Biochemist: Which surface does the binder cover? The target is a response regulator from Nitrospina, possibly just one domain: MDILLIDQESEVLDLLENLIRFASPEGNGWSIQKTNKPEDAVQLALQNGFDLVVMDPRFSEKWGLPLIKTIREVRPRTTVIVLCNCGSDLCSLYCRDRYREFGVNHHVDKTKGLLGIPGMVRDCQRNAAVC

The starting minibinder is: PSAEERLARIAEILEQLANFYPKVGIEELSDEIVERIAELFDMNMSDEEIEELMKNPRYRRLMRKIREKKRRRRRRR

Structural biologist: It covers a largely hydrophobic helical patch, with the target's Leu15, Asn18 and Phe22 on one side and Thr111 and Leu115 on the other. All structures and effects on binding here are computed, not measured. Swaps are in the binder, and the residues they touch are the target's.

Biochemist: The first design combines Gln16Leu, Phe20Tyr, Tyr21Leu and Leu40Phe. Gln16 hydrogen-bonds to Asn18, Phe20 nestles among Val12, Leu15 and Leu114, Tyr21 bonds to Thr111's backbone, and Leu40 touches Ala23 and Pro118.

Structural biologist: Predicted binding is weaker than at the start. Phe40 reaches more of the target, but both hydrogen bonds disappear, which may outweigh that.

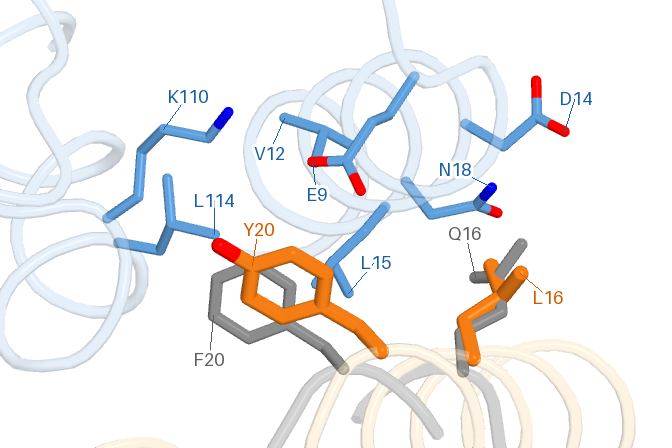
Phe20Tyr and Gln16Leu near the target's Val12, Leu15 and Asn18, with old side chains gray, new ones orange and target residues blue. In every panel, a dashed line is a polar contact in that particular model; only those that persist from model to model count as bonds in the text.

Biochemist: What about Ile10Val, where the first helix rests on Phe22?

Structural biologist: It ranks about level with the start. Valine still reaches Phe22, so the extra methyl seems dispensable.

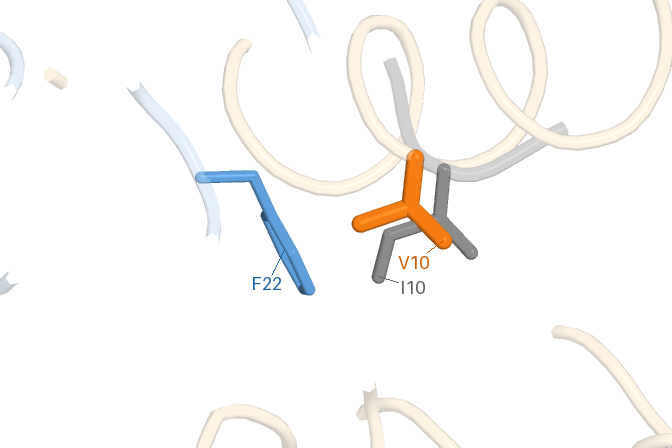
Ile10Val beside the target's Phe22.

Biochemist: Next come Gln16Asp, Tyr21Phe, Leu40Val and Phe41Gln, changing both hydrogen-bonding residues and the contacts with Ala23 and Phe22.

Structural biologist: That ranks far lower, with no reliable placement of the binder. Lost bonds and lost hydrophobic surface could both contribute.

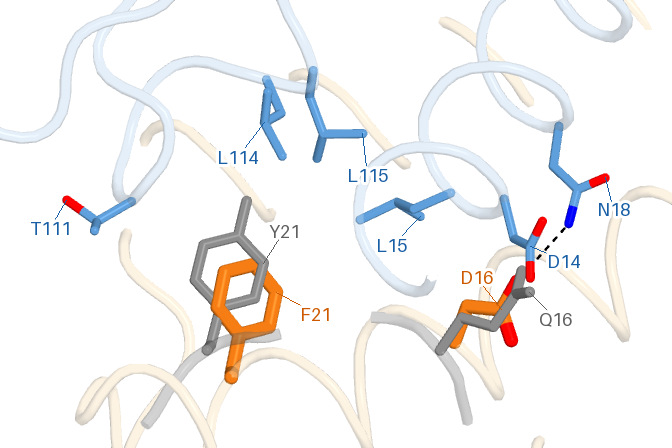
Tyr21Phe and Gln16Asp near the target's Asn18 and Thr111.

Biochemist: And Leu17Lys? That leucine in the first helix lies against Leu15.

Structural biologist: Predicted binding is much weaker, and the binder's position becomes uncertain. Burying a charge among hydrophobic side chains is probably too costly.

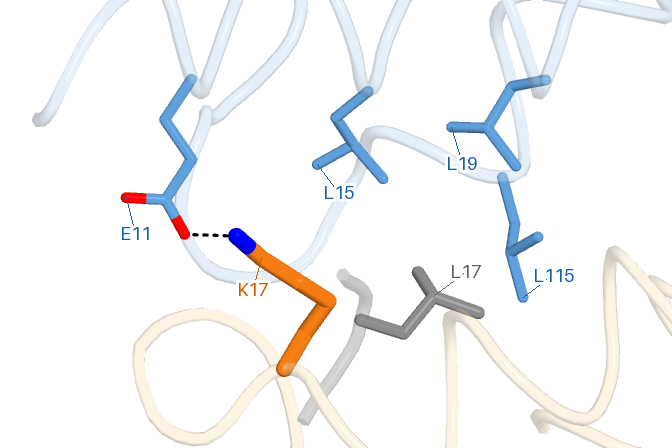
Leu17Lys near the target's Leu15, Leu19 and Leu115.

Biochemist: Arg6 only grazes Phe22. What does Arg6Phe do?

Structural biologist: The ranking is essentially unchanged. The new ring settles against Phe22, while contacts around Thr111 rearrange, apparently without net benefit. We keep the starting design.

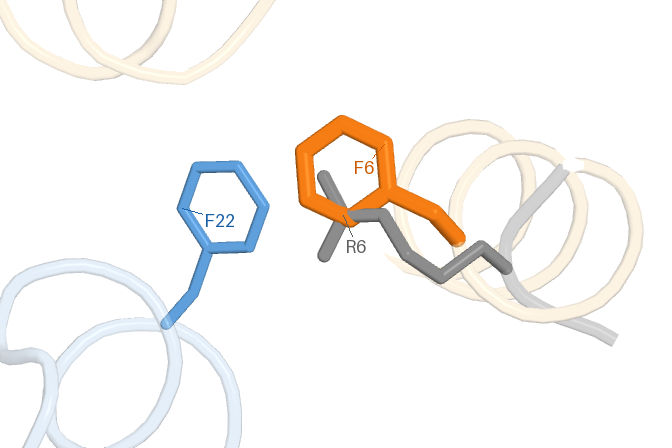
Arg6Phe beside the target's Phe22.

Biochemist: Asn44, in the loop after the second helix, touches Phe22 and Ala23. How does Asn44Tyr fare?

Structural biologist: It ranks higher and becomes the best design so far. Tyrosine keeps both contacts and hydrogen-bonds to Arg122 and Ala23's backbone, so its longer polar reach probably helps.

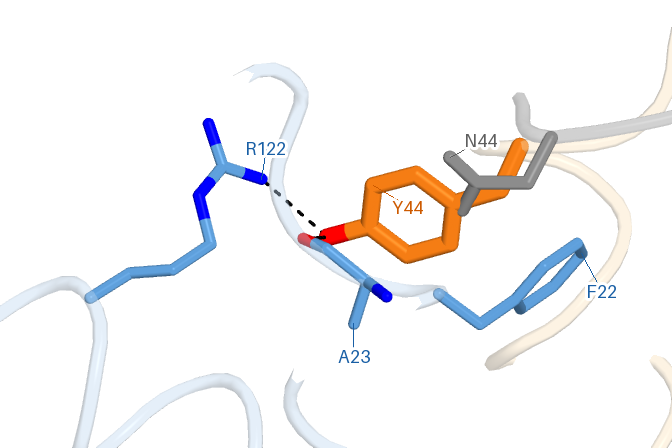
Asn44Tyr with the target's Phe22, Ala23 and Arg122.

Biochemist: On that background, take Arg6Met, Arg36Leu and Phe41Arg. Arg6 and Phe41 now both touch Phe22, and Arg36 bonds to Lys112's backbone.

Structural biologist: Predicted binding is far weaker, without a dependable binding arrangement. Leucine cannot make that bond, and arginine brings charge to a hydrophobic contact, but the swaps cannot be judged separately.

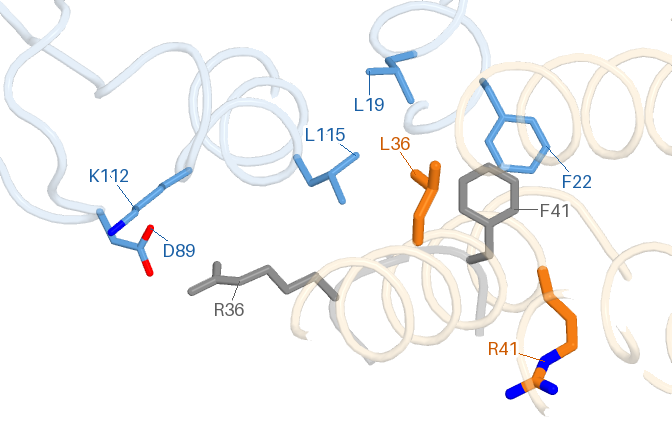
Arg36Leu and Phe41Arg, laid onto the earlier design's pose, near the target's Phe22 and Lys112.

Biochemist: What if Phe41Tyr alone alters that contact with Phe22?

Structural biologist: It ranks much lower. The ring still meets Phe22, so the contacts don't explain the drop. Perhaps the hydroxyl is buried without a partner.

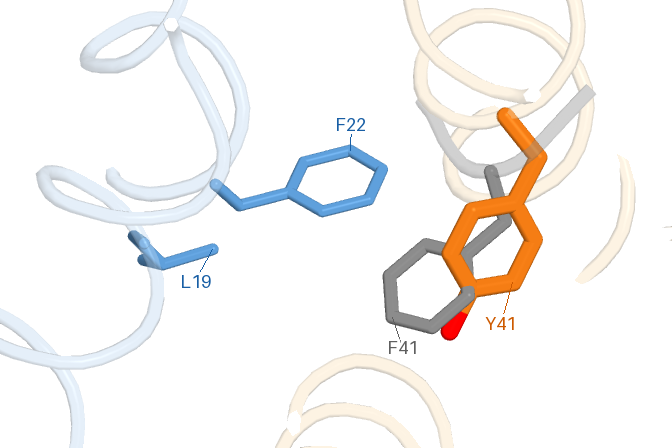
Phe41Tyr near the target's Leu19 and Phe22.

Biochemist: And Gln16His, replacing the glutamine that lies on Leu15 and bonds to Asn18?

Structural biologist: Predicted binding is much weaker. Histidine touches Asp14 and Leu15 but misses Asn18, which bonds to the binder's Arg9 and Glu12 instead. Glutamine's flexible amide seems to fit better.

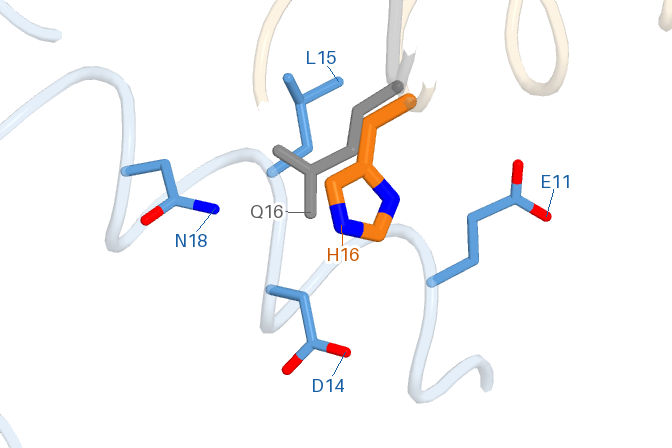
Gln16His near the target's Asp14, Leu15 and Asn18.

Biochemist: Arg36, in the second helix, bonds to Lys112's backbone. What happens with Arg36Gln?

Structural biologist: Predicted binding is stronger, making this the best design so far. Glutamine keeps the bond, and the binder's Arg9 gains contacts with Asn18, Arg21 and Phe22. Removing a positive charge near Lys112 may help.

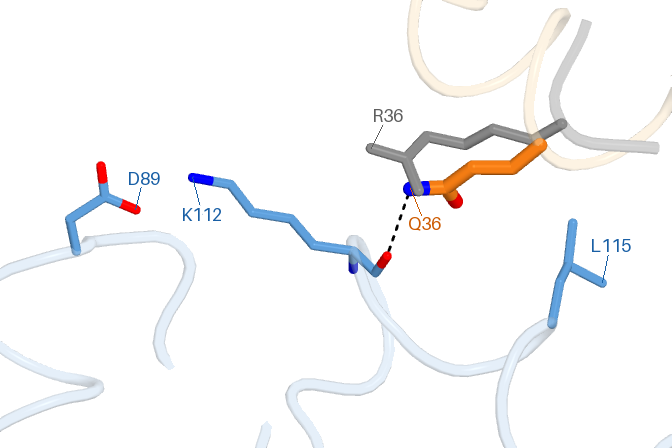
Arg36Gln near the target's Lys112 and Leu115.

Biochemist: Now add Arg9Met, Leu17Ile and Tyr44Arg. Arg9 has those new contacts, Leu17 touches Leu15 and Leu115, and Tyr44 at this stage just rests on Phe22 and Ala23.

Structural biologist: This ranks higher, and all three carry forward. Met9 keeps Phe22 and Ile17 keeps Leu115, while Arg44 bonds to Phe22's backbone and reaches Pro25. That bond may contribute, though this design cannot apportion credit.

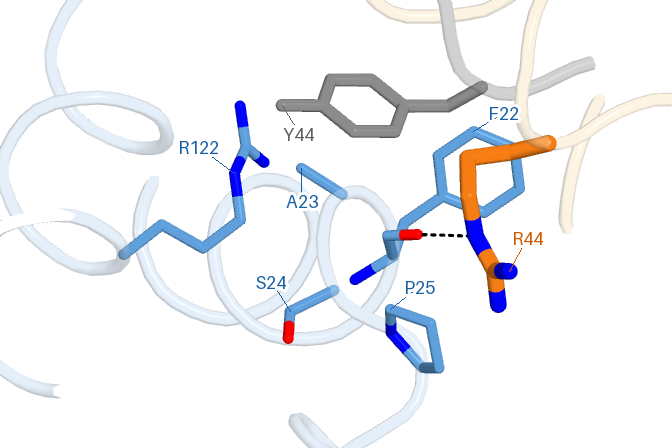
Tyr44Arg near the target's Phe22, Ala23 and Pro25.

Biochemist: Then what does Arg44Tyr do, reversing only the swap at that backbone bond?

Structural biologist: It ranks far lower. Tyrosine touches Phe22 and Ala23 but loses the bond and Pro25, and distant contacts with Glu11 and Thr111 go too. Alongside Met9 and Ile17, arginine matters, probably by securing the end of the target's helix.

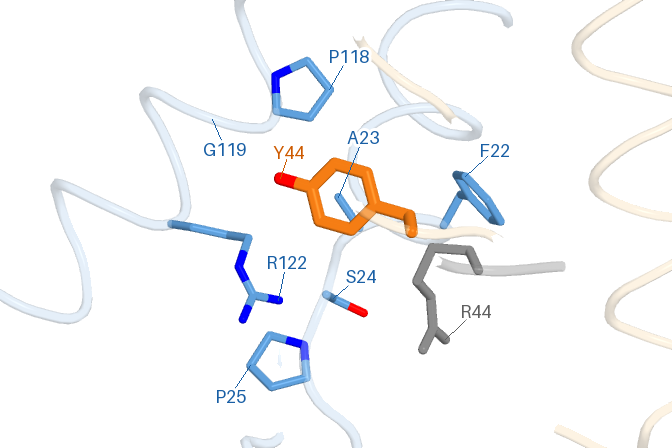
Arg44Tyr near the target's Phe22, Ala23 and Pro25.

Biochemist: Consider Ile26Thr, Gln36Glu, Leu40Tyr and Arg44Phe. Ile26 touches Thr111, Leu40 touches Pro118, and Gln36 and Arg44 make their backbone bonds.

Structural biologist: Predicted binding is weaker. Tyr40 spreads across more surface and bonds to Leu19's backbone, but Thr26 hardly reaches Thr111 and both earlier bonds vanish. Those losses may dominate.

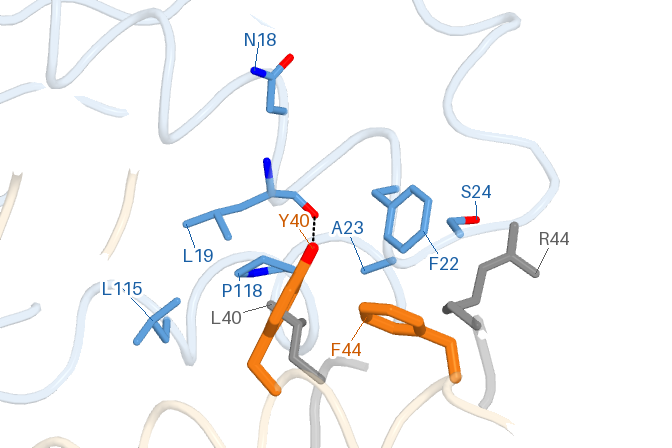
Leu40Tyr and Arg44Phe near the target's Leu19, Phe22 and Pro118.

Biochemist: How about Glu12Lys, Lys23Arg, Leu40Ile and Lys65Ala? The binder's Glu12 brushes Asn18, its Lys23 forms a salt bridge with Glu11, Leu40 touches Pro118, and Lys65 has no lasting contact.

Structural biologist: It ranks higher, so the best design so far takes all four. Ile40 lies on Ala23 and Leu115, the binder's Ile13 gains Leu19, and Tyr21 regains its bond to Thr111. The salt bridge goes, and the other swapped residues make little or no contact. Better seating is plausible, but no single swap can be credited.

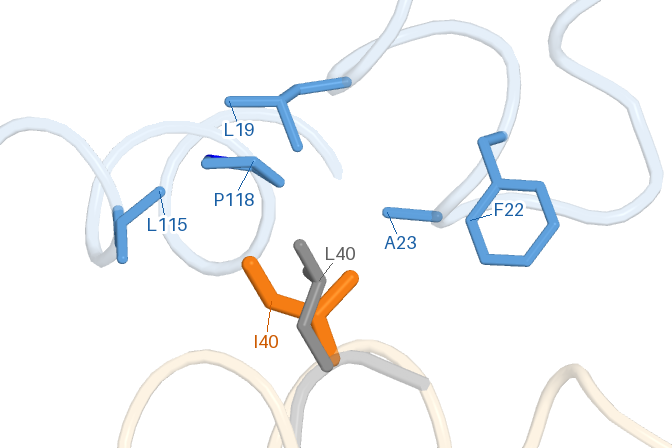
Leu40Ile near the target's Ala23, Leu115 and Pro118.

Biochemist: Next are Lys12His, Gln16Asn, Phe20Tyr and Ile33Gln. Lys12 and Ile33 skim Asn18 and Leu115 respectively, Gln16 bonds to Asn18, and Phe20 sits among Val12, Leu15, Lys110 and Leu114.

Structural biologist: Predicted binding is far weaker, and no convincing complex emerges. Asparagine may be too short, or tyrosine's hydroxyl unwelcome, but neither is isolated.

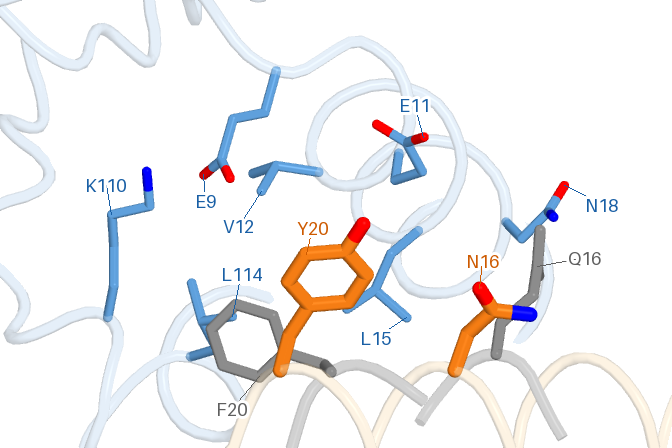
Phe20Tyr and Gln16Asn near the target's Val12, Leu15 and Asn18.

Biochemist: And Gln36Glu by itself? The glutamine touches Leu115 and bonds to Lys112's backbone.

Structural biologist: It ranks lower. Glutamate keeps Leu115 but loses the bond, and Tyr21 loses its own. Unlike arginine or glutamine, glutamate cannot donate a hydrogen bond, which is likely what this site needs.

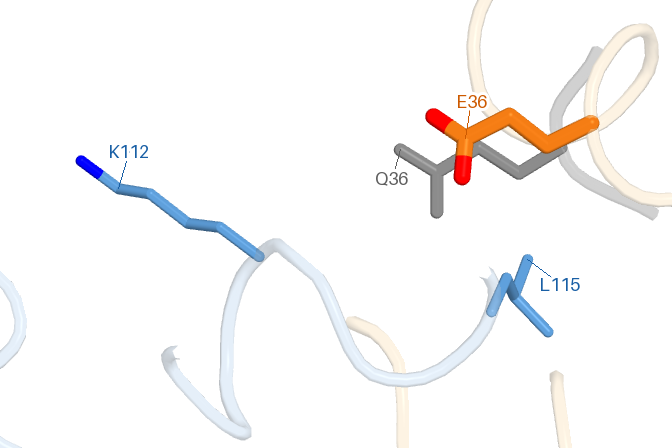
Gln36Glu near the target's Lys112 and Leu115.

Biochemist: What about Tyr21Leu alone, at the loop residue bonded to Thr111's backbone?

Structural biologist: Predicted binding is much weaker. Leucine scarcely reaches Thr111, and Gln36's bond also disappears, suggesting that the two bonds support each other.

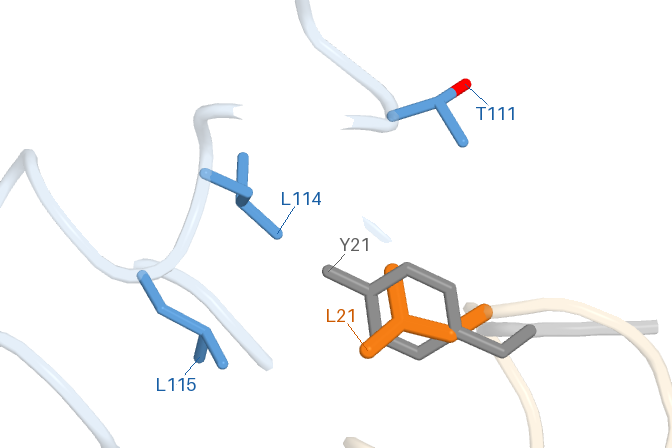
Tyr21Leu near the target's Thr111, Leu114 and Leu115.

Biochemist: And Arg44Ile, where arginine bonds to Phe22's backbone and touches Ala23 and Pro25?

Structural biologist: It ranks far lower. Isoleucine keeps Phe22 and Ala23 but loses the bond and Pro25, and Tyr21's bond goes too. Hydrophobic contact alone seems insufficient here.

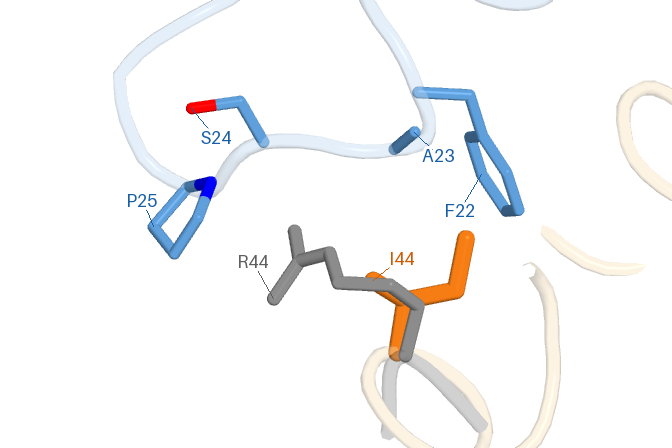
Arg44Ile near the target's Phe22, Ala23 and Pro25.

Biochemist: Which design is best overall?

Structural biologist: The one carrying Arg9Met, Glu12Lys, Leu17Ile, Lys23Arg, Arg36Gln, Leu40Ile, Asn44Arg and Lys65Ala. It ranks far higher than the start, with a confidently predicted interface: PSAEERLAMIAKILEQIANFYPRVGIEELSDEIVEQIAEIFDMRMSDEEIEELMKNPRYRRLMRAIREKKRRRRRRR

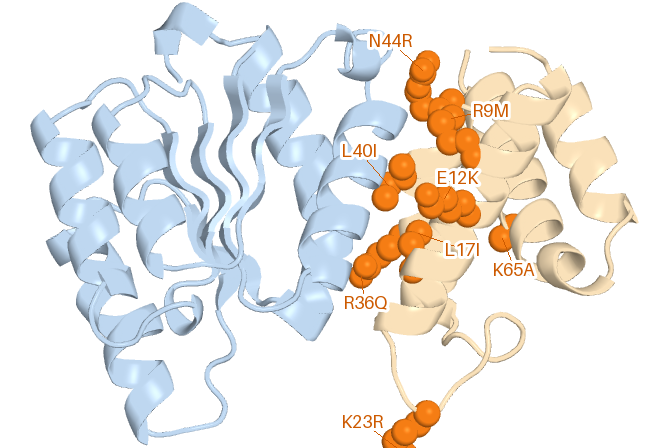
The final complex, with the target pale blue, the binder pale orange and side chains that differ from the start as orange spheres.

Biochemist: So what does this target want from a binder?

Structural biologist: The predictions favor a hydrophobic center edged with hydrogen bonds. The binder's Met9, Ile10, Ile13 and Phe41 cover the target's Phe22, Ile17 and Ile40 meet Leu115, and Phe20 lies against Val12, Leu15 and Leu114. Around them, the favored polar residues are Gln16 for Asn18, Tyr21 for Thr111's backbone, the neutral donor Gln36 for Lys112's backbone, and the long Arg44 for Phe22's backbone.

Positions 6 and 10 tolerate some change. The predictions argue against lysine at 17, a hydroxyl on the ring at 41, and swaps that give up those hydrogen bonds, such as histidine at 16, leucine at 21, glutamate at 36 or isoleucine at 44.